Scientist: The target is a HIT domain-containing protein from Actinomycetes: MRTPDCPFCRIVQGDAPAMVLREWPDALAILPRNGVTAGHVLILPKTHVADVATDPSVSATTMLRAAELAAEVGDCNVITSRGPAATQTVPHLHIHLVPRAHGDGMLLPWTRPRTV

The starting binder is a nanobody: DVQLVESGGGLVQPGGSLRLSCAASGFTFSLYVMGWFRQAPGKEREFIGAIDPRDGGTYYAVSEKGRFTISRDNSKNTLYLQMNSLRPEDTAVYYCAAVLRRPDRPVSISKFDYWGQGTLVTVSS

How does it sit?

Colleague: Every structure and outcome here is computed, with no binding measured. Numbering runs sequentially along each chain, without an antibody scheme. In the binder's CDR3 loop, Asp104, Val107 and Ile109 form backbone hydrogen bonds along the target's Ala16 to Val20 stretch. CDR2 meets target Leu31 to Asn34, both loops reach target Met19, and framework Phe47 rests against target Leu31.

Scientist: The start is our first template. Binder Thr58 hydrogen-bonds to target Asn34 through backbone and side chain. Would Thr58Gln leave binding unaffected?

Colleague: No, predicted binding drops, so the template stays. No reliable pose emerges, but glutamine may be too long to reproduce threonine's hydrogen bond.

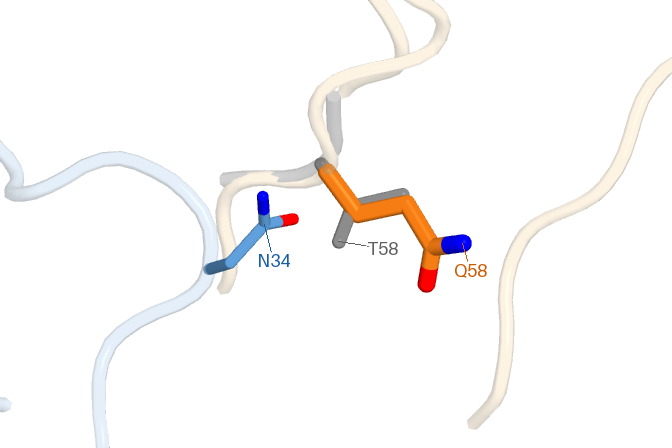
Thr58Gln overlaid on the template's pose beside target Asn34, with the old side chain gray, the new one orange and target residues blue. Dashes in these pictures mark polar contacts in a single prediction; a bond that most other predictions lack is treated as absent in the text.

Scientist: Binder Tyr59 lies against target Met19, Leu31, Pro32 and Arg33. What does Tyr59Gln do to affinity?

Colleague: It lowers predicted affinity, so tyrosine stays. The new contacts are uncertain, though glutamine probably cannot cover this largely nonpolar patch as a ring does.

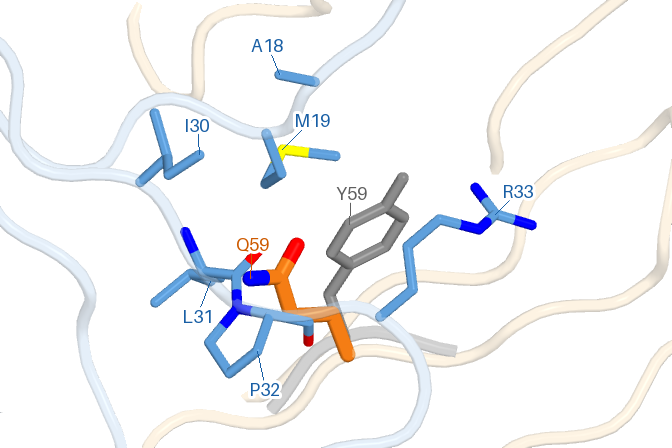
Tyr59Gln overlaid on the template's pose near target Met19, Leu31, Pro32 and Arg33.

Scientist: Binder Ser108 grazes target Val20. True or false: Ser108Asp would outperform the template.

Colleague: False, they are predicted to tie, and serine stays. The aspartate sits near target Glu23, another negative charge, apparently at little net cost.

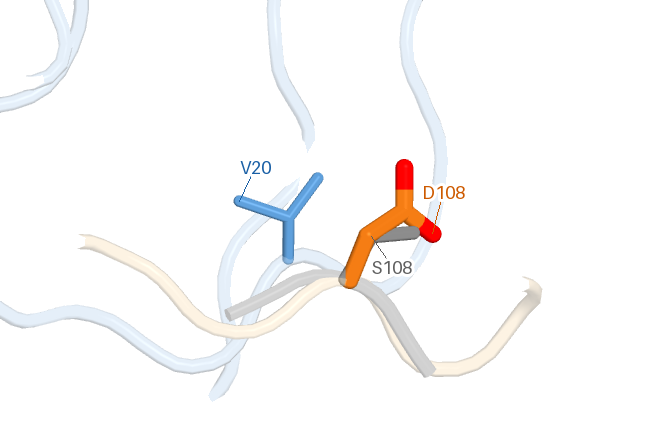
Ser108Asp beside target Val20.

Scientist: Binder Asp55 forms a salt bridge with target Arg33. Binder Ile109 contacts target Met19 and Leu21 and pairs backbones with Val20. Do Asp55Ser and Ile109Asn together weaken or strengthen the grip?

Colleague: They greatly weaken the predicted grip, and neither is kept. There is no dependable pose. Losing the charge pair or putting a polar amide against hydrophobic residues could each be responsible.

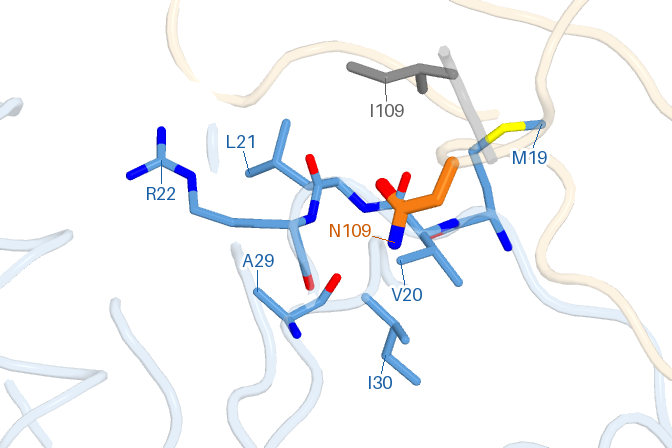
Ile109Asn overlaid on the template's pose near target Met19, Val20 and Leu21.

Scientist: Back to the binder's ring against target Met19 and Leu31 to Arg33. Does Tyr59Gly make a better or worse binder?

Colleague: A far worse one, by prediction, so the template holds. The variant cannot be placed with confidence. Glycine removes the whole side chain, presumably leaving the patch uncovered and the backbone looser.

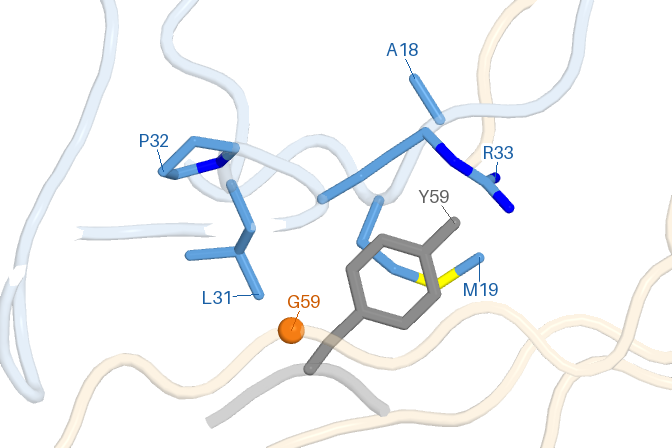
Tyr59Gly near target Met19, Leu31, Pro32 and Arg33.

Scientist: Binder Arg105 brushes target Gly14, Ala16, Pro17 and Ala18. How does Arg105Tyr affect the thermodynamic favorability of binding?

Colleague: It is essentially unaffected in the prediction, and arginine stays. Tyrosine keeps those faint contacts except Ala18, while binder Tyr60 gains a backbone hydrogen bond with target Gly39, to no evident benefit.

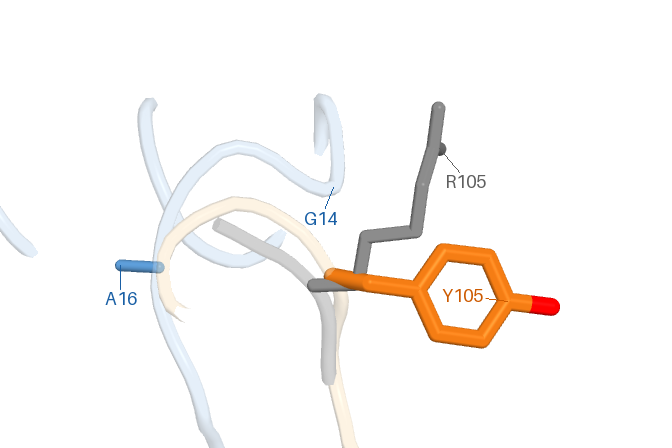
Arg105Tyr beside target Gly14 and Ala16.

Scientist: Binder Asp104 shares a backbone hydrogen bond with target Ala16. Is it true that Asp104Arg would leave binding unaffected?

Colleague: No, predicted binding rises, and this becomes the template. The backbone bond is unchanged, so contacts don't explain the gain. One possibility is that replacing a negative charge eases repulsion from nearby target Asp15.

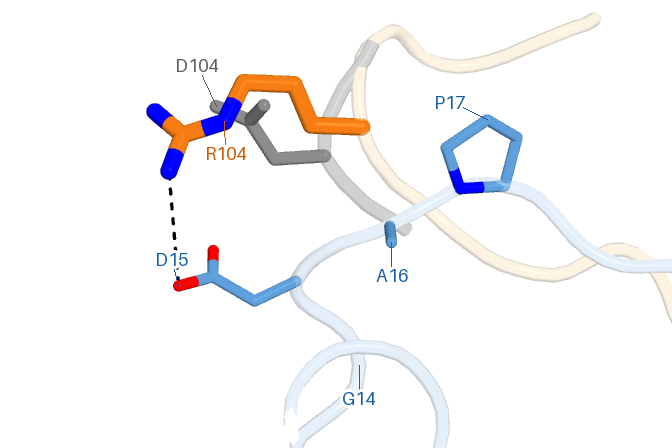
Asp104Arg beside target Gly14, Asp15, Ala16 and Pro17.

Scientist: On that template, what does Ile109Gly do to affinity, given isoleucine's contacts with target Met19, Val20 and Leu21?

Colleague: It sharply lowers predicted affinity, so isoleucine stays. No trustworthy pose results. Glycine can still make backbone hydrogen bonds, which suggests the side chain matters, for hydrophobic packing or for holding the backbone extended.

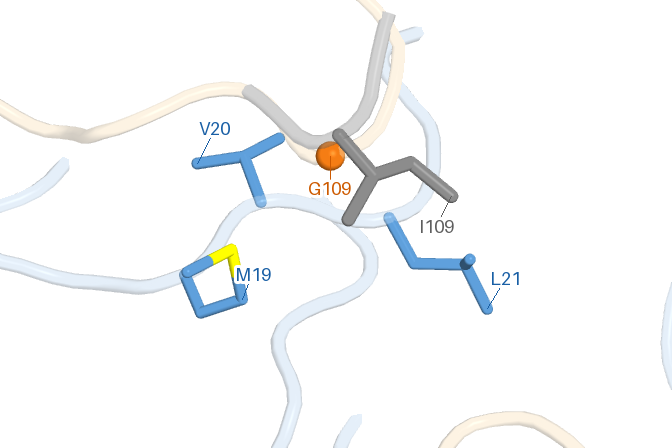
Ile109Gly beside target Met19, Val20 and Leu21.

Scientist: Binder Gly57 lightly touches target Arg33, as binder Ser108 does target Val20. True or false: Gly57Asp with Ser108Val would outperform the template.

Colleague: False, the pair is expected to underperform badly and is dropped. The pose is unresolved. The CDR2 loop may need glycine's small size or backbone freedom, but this step cannot separate the mutations.

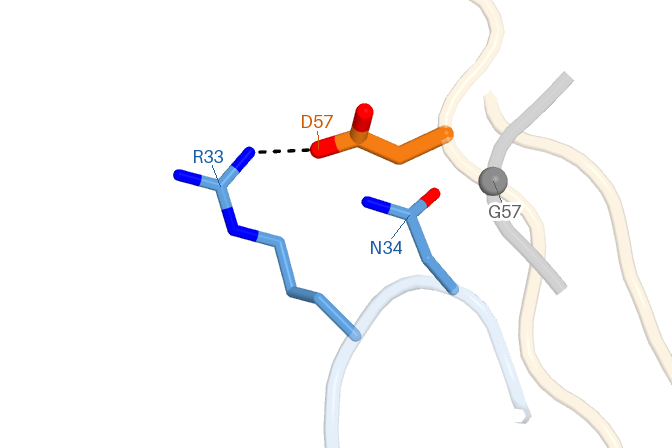
Gly57Asp beside target Arg33 and Asn34.

Scientist: In this template, binder Tyr59 hydrogen-bonds to target Arg33 as well as covering its usual patch. Does Tyr59Asp weaken or strengthen the grip?

Colleague: It severely weakens the modelled grip, leaving no convincing pose, and tyrosine remains. Aspartate probably loses the ring's packing and adds a charge that is costly to bury against methionine and leucine.

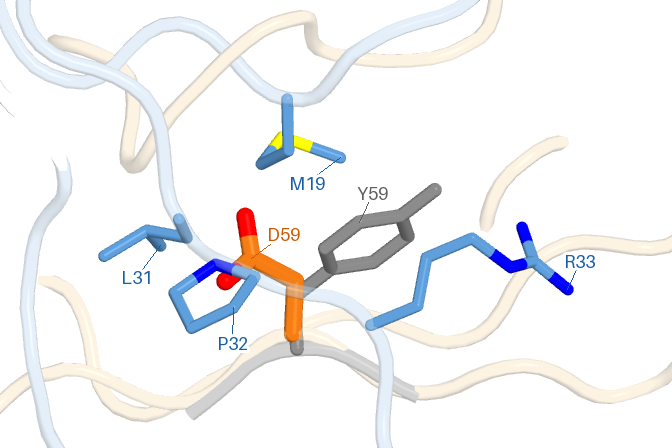
Tyr59Asp overlaid on the template's pose near target Met19, Leu31, Pro32 and Arg33.

Scientist: Take Asp55Glu, at the salt bridge to target Arg33, with Ile109Leu, against target Met19 and Leu21. A better binder or a worse one?

Colleague: A much worse one, as computed, so neither carries forward. Its placement is uncertain. Both mutations preserve chemical character, but glutamate is longer and leucine branches farther from the backbone, so shape likely matters at one or both positions.

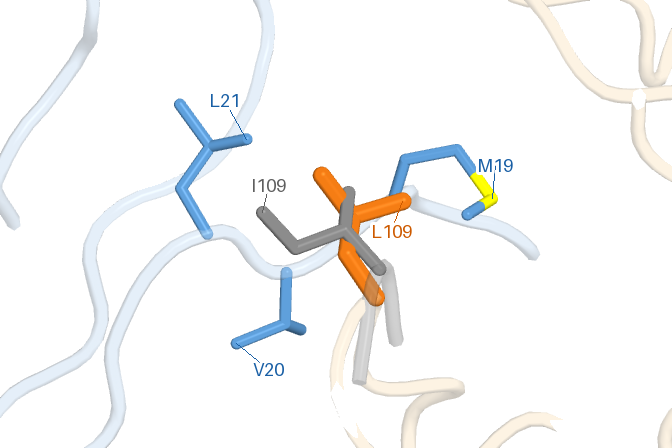
Ile109Leu beside target Met19, Val20 and Leu21.

Scientist: Binder Asp52, in CDR2, has no consistent target contact, while Ile109 still lies along target Met19 to Leu21. How do Asp52Glu and Ile109Val affect the favorability of binding?

Colleague: It goes up in the prediction, and both join the template. Glu52 just reaches target Arg33, and Val109 keeps isoleucine's packing partners and backbone bond. Valine, like isoleucine, branches at its first side-chain carbon, which suits strand pairing, and glutamate may add some charge attraction. Either could account for the gain.

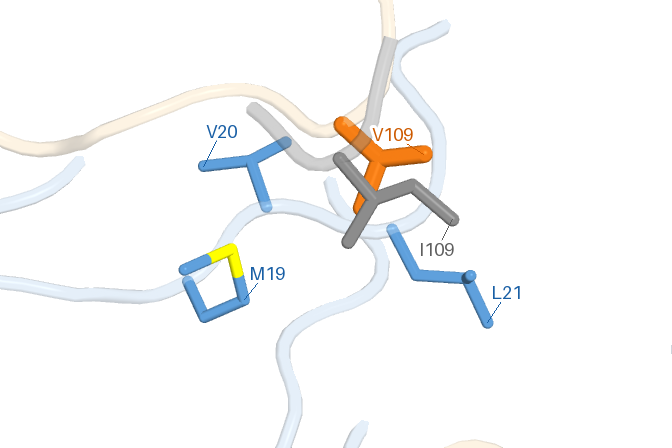
Ile109Val beside target Met19, Val20 and Leu21.

Scientist: Binder Arg104 bonds to the backbone of target Ala16, and binder Ser108 skims target Val20. Would Arg104Asn with Ser108Asn leave binding unaffected?

Colleague: No, predicted binding rises, making this the template. Asn104 retains the backbone bond, and Asn108 settles against target Val20. That closer fit may help, although neither mutation is tested alone.

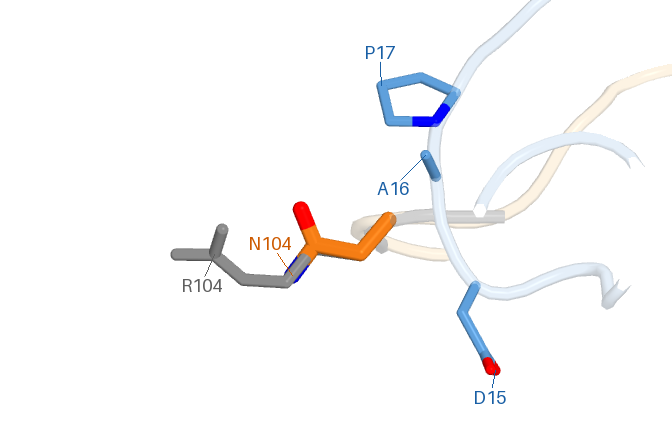
Arg104Asn beside target Asp15, Ala16 and Pro17.

Scientist: Binder Thr58 and Asn104 hydrogen-bond to target Asn34 and Ala16, respectively. What do Thr58His and Asn104Trp do to affinity?

Colleague: They lower predicted affinity, and the template stands. The backbone bonds survive, and binder Ala50 gains contact with target Met19, but His58 leans on target Asn34 without threonine's side-chain hydrogen bond. That loss would fit the Thr58Gln result, though tryptophan may also contribute.

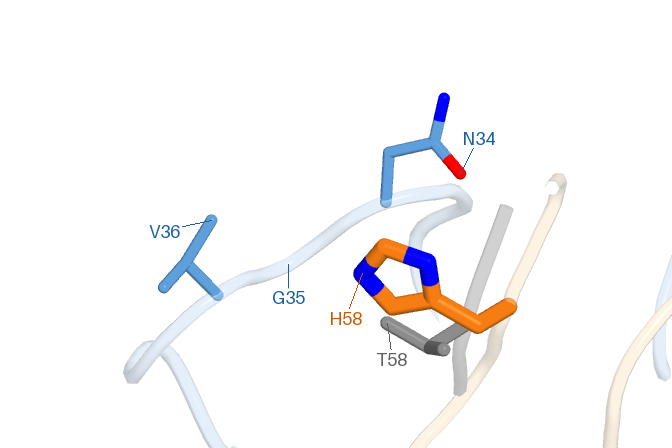
Thr58His beside target Asn34, Gly35 and Val36.

Scientist: Binder Pro106 nestles against target Gly14 and Ala18, and binder Asn108 against target Val20. True or false: Pro106Tyr with Asn108Ser would outperform the template.

Colleague: False, predicted binding is far weaker, so both are set aside. Tyr106 contacts target Ile11, Ala18 and Val20 and hydrogen-bonds to Glu23, while Ser108 only grazes Val20. The new contacts don't explain the drop. Losing proline's rigidity, its fit against Gly14 or asparagine's packing might outweigh them.

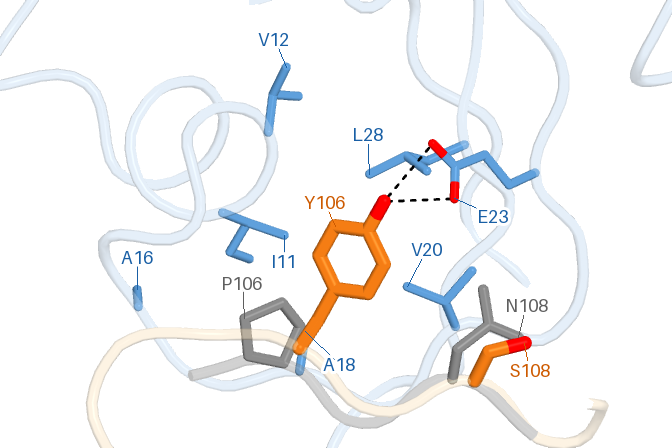
Pro106Tyr and Asn108Ser near target Ile11, Ala18, Val20 and Glu23.

Scientist: Binder Arg105 still makes glancing contact with target Gly14 and Ala16 to Ala18. Does Arg105Met weaken or strengthen the grip?

Colleague: Neither, the predicted grip is essentially unchanged, and arginine stays. Methionine makes the same light contacts. Together with the tyrosine result, this suggests the charge here contributes little.

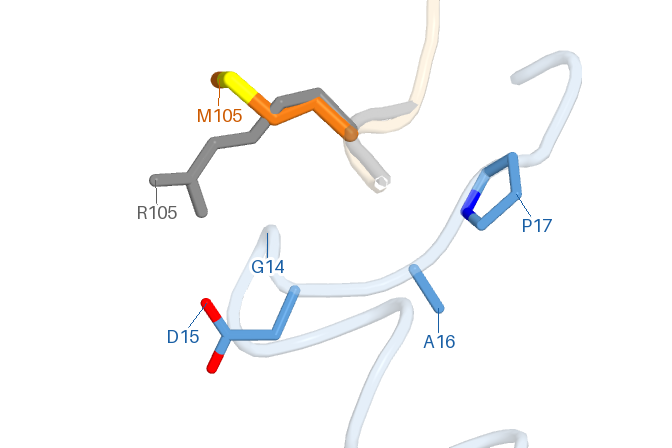
Arg105Met beside target Gly14, Asp15, Ala16 and Pro17.

Scientist: Which design ranks best overall?

Colleague: The one carrying Asp52Glu, Asp104Asn, Ser108Asn and Ile109Val relative to the start. It is predicted to bind far better, with moderate confidence in the modelled interface. Its sequence is: DVQLVESGGGLVQPGGSLRLSCAASGFTFSLYVMGWFRQAPGKEREFIGAIEPRDGGTYYAVSEKGRFTISRDNSKNTLYLQMNSLRPEDTAVYYCAAVLRRPNRPVNVSKFDYWGQGTLVTVSS

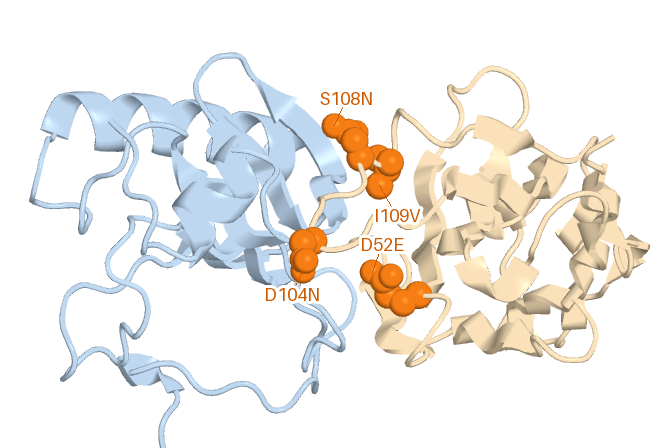
The whole final complex, with the target pale blue, the binder pale orange and side chains that differ from the start as orange spheres.

Scientist: What does this target want from a binder?

Colleague: The predictions favor a CDR3 that pairs its backbone with target Ala16, Ala18 and Val20, through binder positions 104, 107 and 109. At 109 they favor a hydrophobic side chain branched near the backbone, valine or isoleucine, against target Met19 and Leu21. The best design also has proline at 106, valine at 107 and asparagines at 104 and 108, while 105 tolerates tyrosine or methionine.

In the binder's CDR2, they favor the Tyr59 ring over target Met19 and Leu31, with binder Phe47 also on Leu31, and the short hydroxyl side chain of Thr58 at target Asn34. Binder Asp55 and, more loosely, Glu52 face target Arg33.

They disfavor glutamine, glycine or aspartate at binder position 59, glutamine at 58, glycine at 109 and aspartate at 104. Replacing Asp55, Gly57 or Pro106, or putting leucine or asparagine at 109, also looks risky, though that evidence comes only from paired mutations.